Designing a Minibinder for a Greasy, Lysine-Fringed Site on a Transposase

The target is a transposase from the Rickettsia endosymbiont of Urophora cardui, possibly one domain of it. Its site poses a mixed chemical problem. An exposed strand, Leu33 to Gly38, offers free backbone groups. Around it lie hydrophobic side chains, including Ile21, Ile24, Phe203 and Phe204, and among these stand the positive charges of Lys16, Lys23, Arg197 and Lys208. A binder must pair with the strand, cover the grease and still satisfy the polar groups. Every structure here is modelled, and every reported effect on binding comes from a computed interface score, not from an experiment.

Target sequence: MQVINRVKSDENKYSKGSKQIIKIVKQIPQKALNITVGDAGYSALSFIHPLHNEANTVTITRQIIVASHGEFNPTGINRSIYKIYTEKQKTRGRKRFYGAKISCSSSDNLLIPDTEETVVKATKNGNISISISLFKNYLIKGKKQHIMSDKPLNFIQVKVLDASGNGKYNRDLWLCVSGQQKDKISGKEVYEYYRQRFDIEHFFKFGKSKLLMDKFQTNDPNN

Starting minibinder, 65 residues: MKEINLTFKVIKDGKLIYGIIRIENDDNKSPRIYADLISPSGRVAEYKSKDLDDIVEAIKKFVDE

In silico complex, binder last:
């Protein structure tokens, strides 16, 4: 199936889909922790911002990073990334929220991971290594309807290395983690919840037997 | 190609419920909305509706069980 021939239709459906999903998430019982997982089509502020208002919801969305300049600029968000301002506030006047702008071209303002984790996974072609870096508490500039100055985000970078130590995929996987309870979920858990959607999806599409559940397989996400 | 998937997990009283919401939006047709739920005991429920409110009610009942 070719997606390119339906770009305008896909844009309309993602906007409609976002509204449908937000309506459902708002109705999930508030005493339960909800972890909502979306692909790159659900990375826009119109999705992230309303779901942040649901105190019981952590939202994990895929981001596409423009790699040509090494700049950290998640295309779904399409906003620069800032540190949180930590200096003393003035006693009067507007509160300052935004600190230094993150830049890949300046050694002073690079992204530095708060945690790094590695998971080794055996495959028929040898072991792969999954490197997970967590970047906590960054801000983006919002819009009039979607103010983000008080809604810090976490980012996850996932690198998958083959048995020879070479990158298995052309691009690293980037995930944005939002919500008031985002810090209850580790970087490894974020990646696991993101990947698990493929495993659960496979289970429901191809069968619901104890044998299939006991032999749960990680299939190609495109299949 | 107009399949939209949301995976969610609900943690209630230390028990984990898995779910997938699939929405198939077709041009000129009502959407088809699926909710596929798995309880901690492995009980499976499938719901299908054209109405989001039906799906929401099903999820609430399943979570509260």
């Amino acid at each position: 199936m070719q997606v390119i021939n339906r770009v305008k239709s896909d844009e309309n459906k993602y906007s409609k889909g976002s509204k449908q999903i937000i309506k459902i998430v708002k109705q999930i019982p508030q005493k339960a922790l909800n972890i909502t997982v979306g692909d790159a089509g659900y990375s826009a502020l119109s999705f992230i911002h309303p779901l942040h208002n649901e105190a019981n919801t952590v939202t994990i969305t895929r981001q596409i990073i423009v790699a040509s300049h090494g700049e950290f600029n998640p295309t779904g968000i399409n906003r620069s990334i800032y540190k949180i301002y930590t200096e003393k506030q003035k006693t009067r006047g507007r509160k300052r929220f935004y600190g230094a702008k993150i830049s890949c071209s300046s050694s002073d303002n690079l992204l530095i991971p708060d945690t790094e984790e590695t998971v080794v996974k055996a495959t028929k072609n040898g072991n792969i290594s999954i490197s997970i870096s967590l970047f906590k508490n960054y801000l983006i500039k919002g819009k009039k309807q979607h103010i983000m100055s008080d809604k810090p985000l976490n980012f996850i970078q996932v690198k998958v290395l083959d048995a020879s130590g070479n990158g298995k995929y052309n691009r690293d996987l980037w995930l944005c983690v939002s919500g008031q309870q985002k810090d209850k979920i580790s970087g490894k858990e974020v990646y696991e919840y993101y990947r698990q959607r493929f495993d659960i999806e496979h289970f429901f599409k191809f069968g619901k037997s104890k044998l299939l559940m006991d032999k749960f397989q990680t299939n190609d996400p495109n299949n | 190609m107009k399949e939209i998937n949301l995976t969610f997990k609900v943690i209630k009283d230390g028990k984990l419920i898995y779910g997938i919401i699939r929405i198939e939006n077709d041009d000129n047709k009502s959407p088809r909305i699926y909710a596929d739920l798995i309880s901690p005991s492995g009980r499976v429920a499938e719901y299908k509706s054209k109405d989001l409110d039906d799906i929401v009610e099903a999820i609430k009942k399943f979570v509260d069980e």

In the starting model, the binder's strand 1 paired with the target strand through the backbones of Thr7, Lys9 and Ile11. Strands 2 and 3 and the single helix covered the hydrophobic patches on either side. Each round below altered the running best, which at first was this design.

1. Round 1 combined p.Leu6Ile, in strand 1, with p.Leu52Pro, in the helix. Per the run, the pair appeared to be neutral, and the running best stayed as it was. Leu6 had touched target Ile21 and Thr36; Ile6 also reached Val37, Gly38 and Phe47. Pro52 kept Leu52's contacts with target Lys23 and Ile24 but lost Gln20, and binder Asn25 lost its hydrogen bond to Gln20 as the pose moved. Gains at one end may have offset losses at the other.

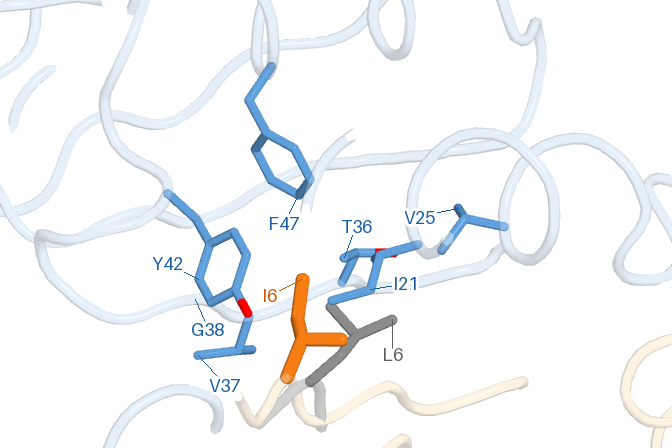
Close-up of p.Leu6Ile, with the old side chain gray, the new one orange and target residues blue, among them Ile21, Thr36, Val37 and Phe47. Only one of the repeated predictions is pictured each time, with dashes for its possible hydrogen bonds; some don't hold up in repeat predictions, and the text doesn't count them.

2. Round 2 joined p.Met1Glu, at the chain's start, to p.Asn5Arg and p.Ile11Trp in strand 1. Given these three, the model expected binding that was diminished, and the changes were dropped. Only Ile11 had held the target firmly, by backbone pairing and side-chain contact with Leu33. The complex could no longer be placed with confidence, so new contacts cannot be read. Tryptophan's bulk may have been a poor fit there, but the three changes were not separated.

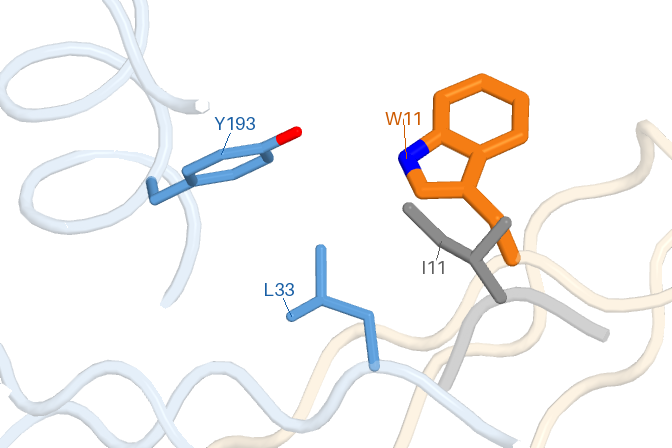
Close-up of p.Ile11Trp, the variant laid onto the earlier design's pose, with target Leu33 and Tyr193.

3. Round 3 made one change, p.Ile23Val, in strand 2. It left the binder a weaker binder, by prediction, and was not kept. Ile23 had rested against target Gln20 and Ile21; with Val23 the model gave no trustworthy arrangement. Valine is one carbon smaller, so it may have filled this spot less completely.

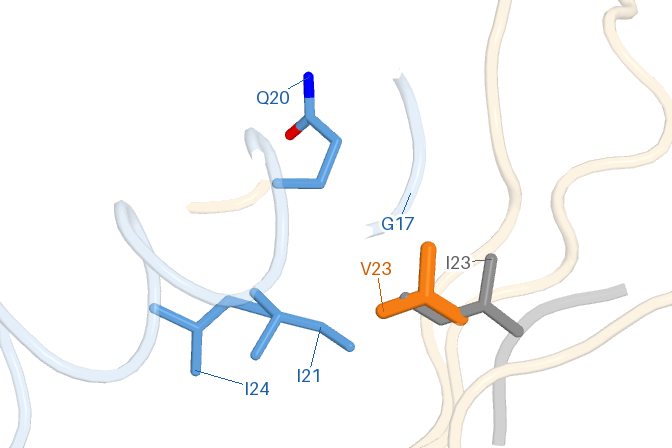
Close-up of p.Ile23Val, with target Gly17, Gln20, Ile21 and Ile24.

4. Round 4 tested p.Asp36His, in strand 3. Per the run, it appeared to be neutral for binding, and the running best was unchanged. Asp36 had lain against target Phe204, a contact His36 did not keep. Elsewhere, binder Glu46 lost its salt bridge with target Lys208, and Ile23 lost Ile21. Those losses would suggest harm, so the contacts do not explain the level result.

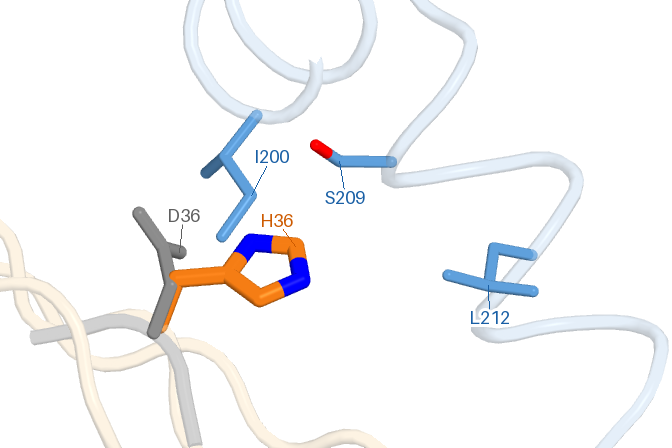
Close-up of p.Asp36His, the old binder laid onto the new pose, with target Ile200, Ser209 and Leu212.

5. Round 5 tried p.Leu6Ile by itself. Given this change, the model expected binding that was improved, and the design became the running best. Where Leu6 had met only target Ile21 and Thr36, Ile6 also touched Val37, Gly38, Tyr42 and Phe47. The backbone of binder Asn5 gained a hydrogen bond to Tyr42. The branched side chain probably suits this hydrophobic pocket better. Set beside round 1, the result also suggests that Pro52 had cancelled a benefit.

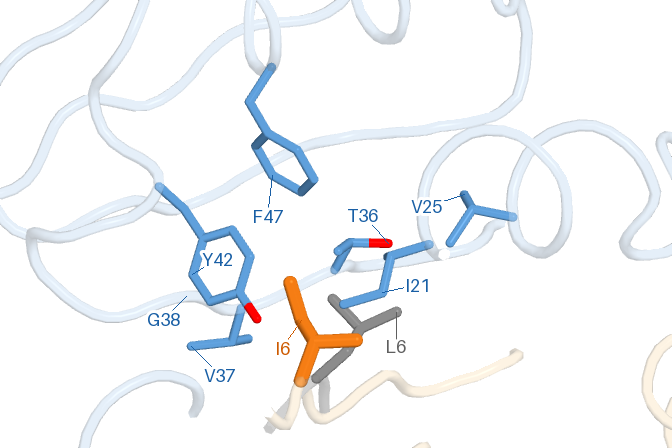
Close-up of p.Leu6Ile, with target Ile21, Val25, Thr36, Val37, Gly38, Tyr42 and Phe47.

6. Round 6 paired p.Asn25Glu, in strand 2, with p.Leu52Ala, in the helix. Together they left the binder a weaker binder, as modelled, and neither was carried forward. Asn25 had touched target Lys16 and hydrogen-bonded to Gln20; Glu25 turned instead to Gly17 and Tyr42, in a different pose. Ala52 still met Gln20, Lys23 and Ile24, though a smaller side chain may cover them less well. The share of each change is unknown.

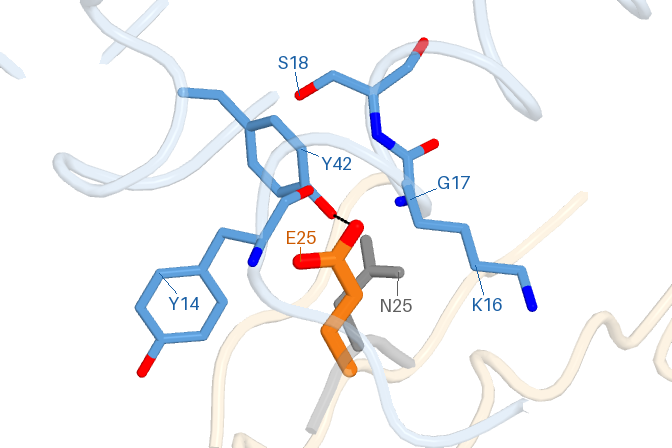
Close-up of p.Asn25Glu, the old binder laid onto the new pose, with target Tyr14, Lys16, Gly17, Ser18 and Tyr42.

7. Round 7 placed p.Ile23Val and p.Asn25Glu together in strand 2. Per the run, the pair appeared to compromise binding severely, and the running best stood. Before the change, Ile23 lay on target Gln20, while Asn25 touched Lys16 and hydrogen-bonded to Gln20. Afterward the predicted complex was too uncertain to show what replaced them. Val23 had already looked harmful alone, so it may have contributed, but Glu25's part was not isolated.

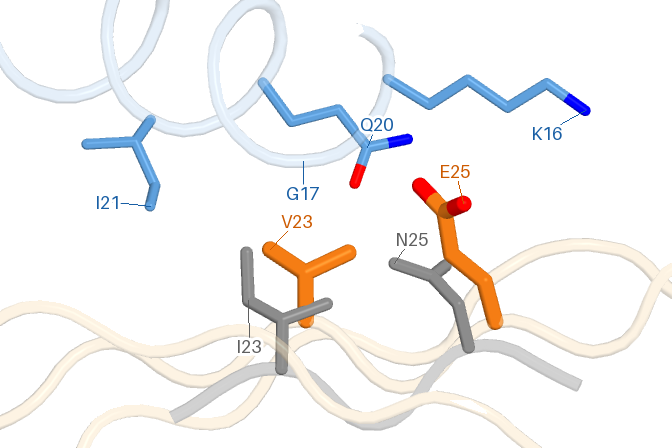
Close-up of p.Asn25Glu and p.Ile23Val, with target Lys16, Gly17, Gln20 and Ile21.

8. Round 8 tested p.Ile38Leu, in strand 3. Given this change, the model expected binding that was greatly diminished, and Ile38 was retained. Ile38 had sat against target Phe203 and Phe204, and no dependable pose remained with Leu38. The two side chains have the same atoms but branch at different points, so shape, not greasiness, is the likelier cause.

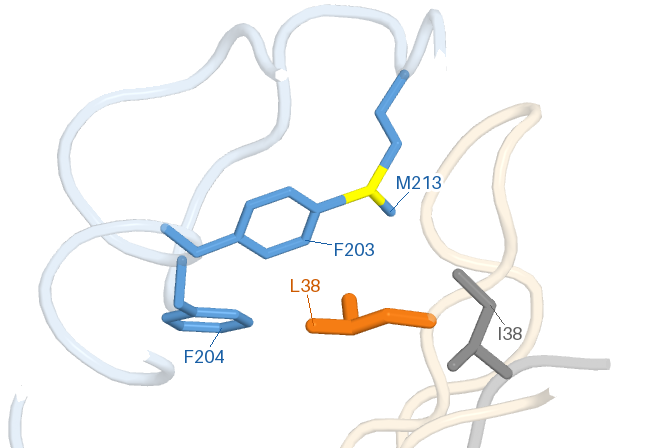
Close-up of p.Ile38Leu, with target Phe203, Phe204 and Met213.

9. Round 9 brought together p.Met1Ser at the chain's start, p.Arg22Thr in strand 2 and p.Val56Leu in the helix. The set left the binder a much weaker binder, according to the model, and was discarded. Met1 and Arg22 had made no lasting contact with the target, whereas Val56 had covered Ile24 and Gln27. The prediction for the new complex was unreliable. Leucine's extra size may have crowded the helix, but no variant isolates it.

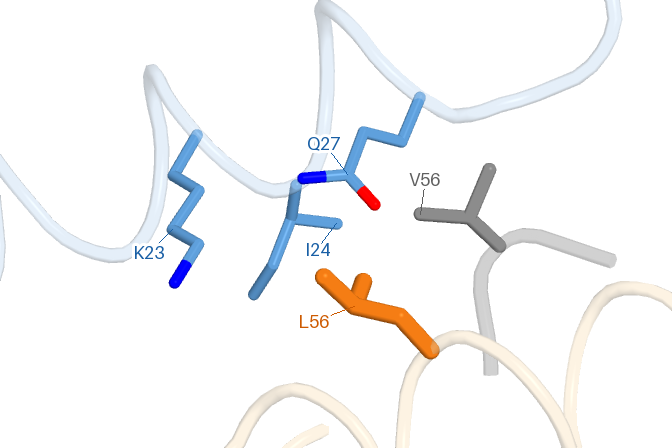
Close-up of p.Val56Leu, with target Lys23, Ile24 and Gln27.

10. Round 10 examined p.Phe8Gln, in strand 1. Per the run, it appeared to compromise binding badly, and Phe8 stayed. Phe8 had covered target Ile28; Gln8 only grazed Ile28, Asn34 and Ile35. The pose moved, costing the hydrogen bond from Asn5's backbone to Tyr42 and Ile6's contact with Val37. A polar side chain is probably a poor substitute for a large aromatic one against isoleucine.

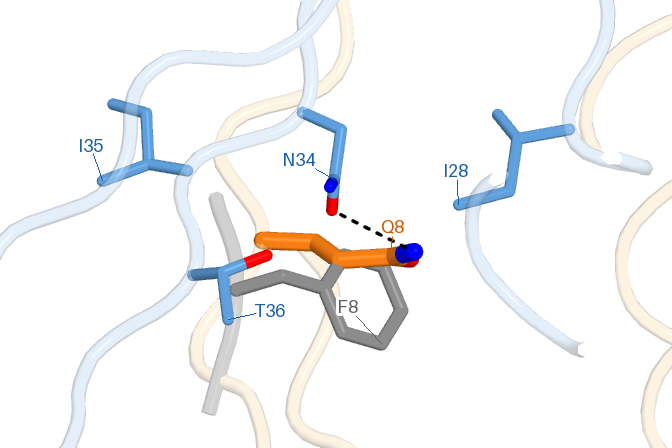
Close-up of p.Phe8Gln, with target Ile28, Asn34, Ile35 and Thr36.

11. Round 11 made p.Asn25Ser, in strand 2. Given this change, the model expected binding that was far poorer, and the running best kept Asn25. That residue had touched target Lys16 and hydrogen-bonded to Gln20. The variant's pose was too doubtful to interpret. Serine is polar but shorter, so it may not have reached the same partners.

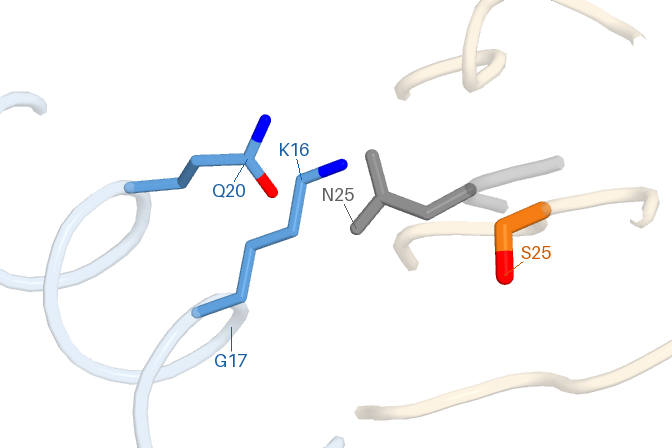
Close-up of p.Asn25Ser, with target Lys16, Gly17 and Gln20.

12. Round 12 coupled p.Ile6Val with p.Lys12Tyr, both in strand 1. The pair left the binder a far weaker binder, by the model's estimate, and both were rejected. Ile6 had touched six target residues, from Ile21 to Phe47, while Lys12 had only brushed Ala32. No convincing placement emerged for the variant. Valine's smaller size may have left the pocket underfilled, though Tyr12 could equally be to blame.

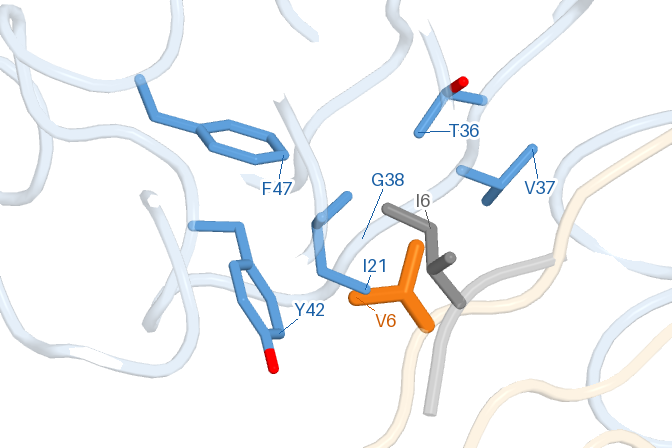
Close-up of p.Ile6Val, with target Ile21, Thr36, Val37, Gly38, Tyr42 and Phe47.

13. Round 13 joined p.Thr7Ala and p.Lys9Ile, in strand 1, to p.Ile20Leu, in strand 2. Per the run, the trio appeared to boost binding greatly, and it became the running best. Ala7 kept its backbone pairing with target Val37 and its contacts with Arg197 and Ile200. Ile9 still paired with Ile35 and lay on Tyr193 and Gln196, but lost Lys9's hydrogen bond to Tyr193's backbone. Leu20 kept Glu201 and Phe204 but not Ile200. These contacts do not account for so large a gain, nor show which change earned it.

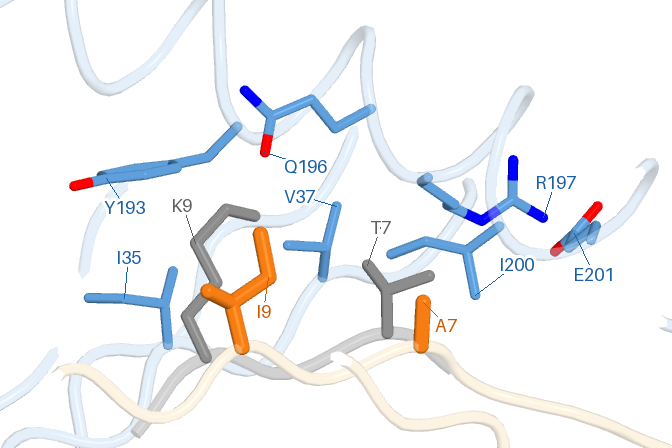
Close-up of p.Lys9Ile and p.Thr7Ala, with target Ile35, Val37, Tyr193, Gln196, Arg197, Ile200 and Glu201.

14. Round 14 combined p.Ile9Glu in strand 1, p.Tyr18Phe in strand 2 and p.Leu37Gln in strand 3. Given all three, the model expected binding that was heavily diminished, and none was kept. Glu9 gained a salt bridge with target Lys210, and Phe18 met a new set of residues, including Phe203 and Leu211. Gln37 lost Leu37's slight contact with Phe204. Meanwhile the strand pairing slipped: residue 9 now paired with Leu33 instead of Ile35. A charged side chain in a largely hydrophobic strand may have favored the slip, but the cause was not isolated.

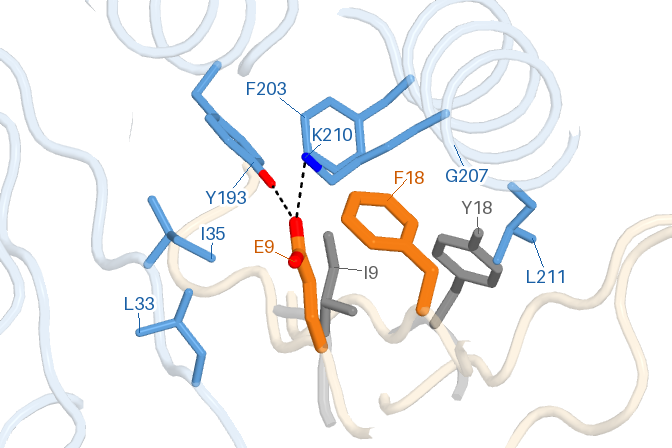
Close-up of p.Ile9Glu and p.Tyr18Phe, the old binder laid onto the new pose, with target Leu33, Ile35, Tyr193, Phe203, Gly207, Lys210 and Leu211.

15. Round 15 paired p.Glu3Lys, in strand 1, with p.Leu16Lys, in strand 2. The two left the binder a stronger binder, as predicted, and both entered the running best. Residue 3 had no lasting contact with the target before or after. Leu16 had grazed target Gln196, and Lys16 grazed Tyr193 as well. Binder Val44 gained Phe204. Such small shifts do not explain the gain, and the two changes were never separated.

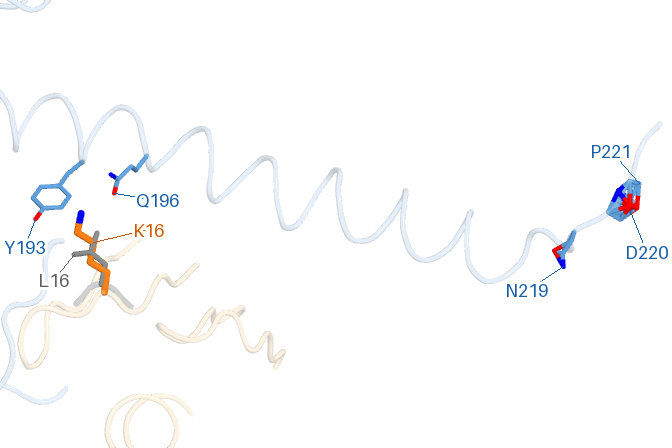
Close-up of p.Leu16Lys, with target Tyr193, Gln196, Asn219, Asp220 and Pro221.

16. Round 16 combined p.Pro31Leu, in a loop, with p.Leu52Tyr, in the helix. Per the run, the pair appeared to compromise binding, and the running best was left alone. Leu31 settled on target Gln20, which Pro31 had only grazed, but Tyr52 kept just Lys23 and Ile24 of Leu52's three contacts. Asn25 lost both Lys16 and its hydrogen bond to Gln20. Tyrosine's bulk may have disturbed this corner, though Leu31 might have done so too.

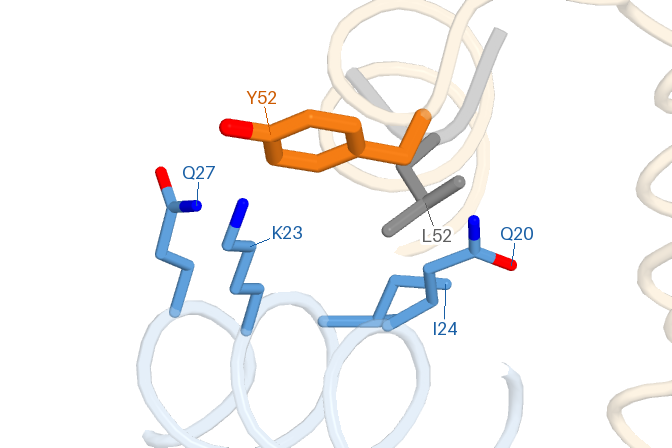
Close-up of p.Leu52Tyr, with target Gln20, Lys23, Ile24 and Gln27.

The best design overall was therefore the one from round 15, predicted to bind far better than the start. It carries p.Glu3Lys, p.Leu6Ile, p.Thr7Ala, p.Lys9Ile, p.Leu16Lys and p.Ile20Leu.

Final design: MKKINIAFIVIKDGKKIYGLIRIENDDNKSPRIYADLISPSGRVAEYKSKDLDDIVEAIKKFVDE

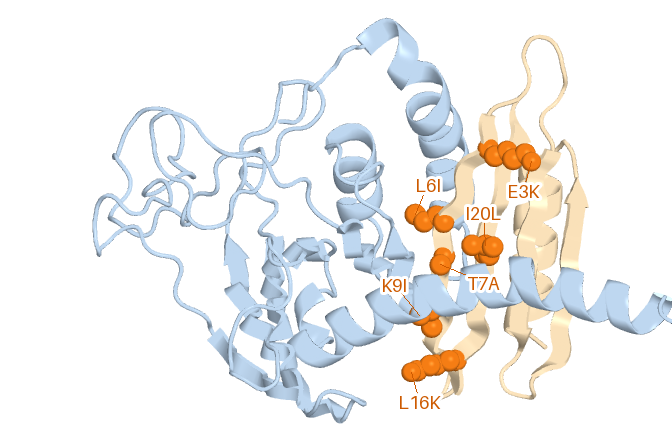
The whole final complex, target pale blue and binder pale orange, with the side chains that differ from the start shown as orange spheres.

What does this target want from a binder? The predictions favor a first strand that pairs with Leu33, Ile35 and Val37 through residues 11, 9 and 7. Within it, position 6 favors isoleucine over leucine, and position 8 a large aromatic side chain over a polar one. Isoleucine at 9 belonged to a strongly favored trio and glutamate to a strongly disfavored one, which hints at a hydrophobic preference without proving it.

Beside that strand, the predictions favor isoleucine at 23, against Gln20, and at 38, against Phe203 and Phe204; even close relatives fared worse. Position 25 favors asparagine, which meets Lys16 and Gln20: serine alone did badly, and glutamate was tried only in company. In the helix, leucine at 52 looks best kept. Proline seemed to cost something there, while alanine and tyrosine appeared only in disfavored pairs.

The things to avoid, then, are polar replacements at 8 and casual resizing or reshaping of the buried isoleucines. Position 36 looked more tolerant. The lysines at 3 and 16 were favored together, for reasons the contacts do not reveal.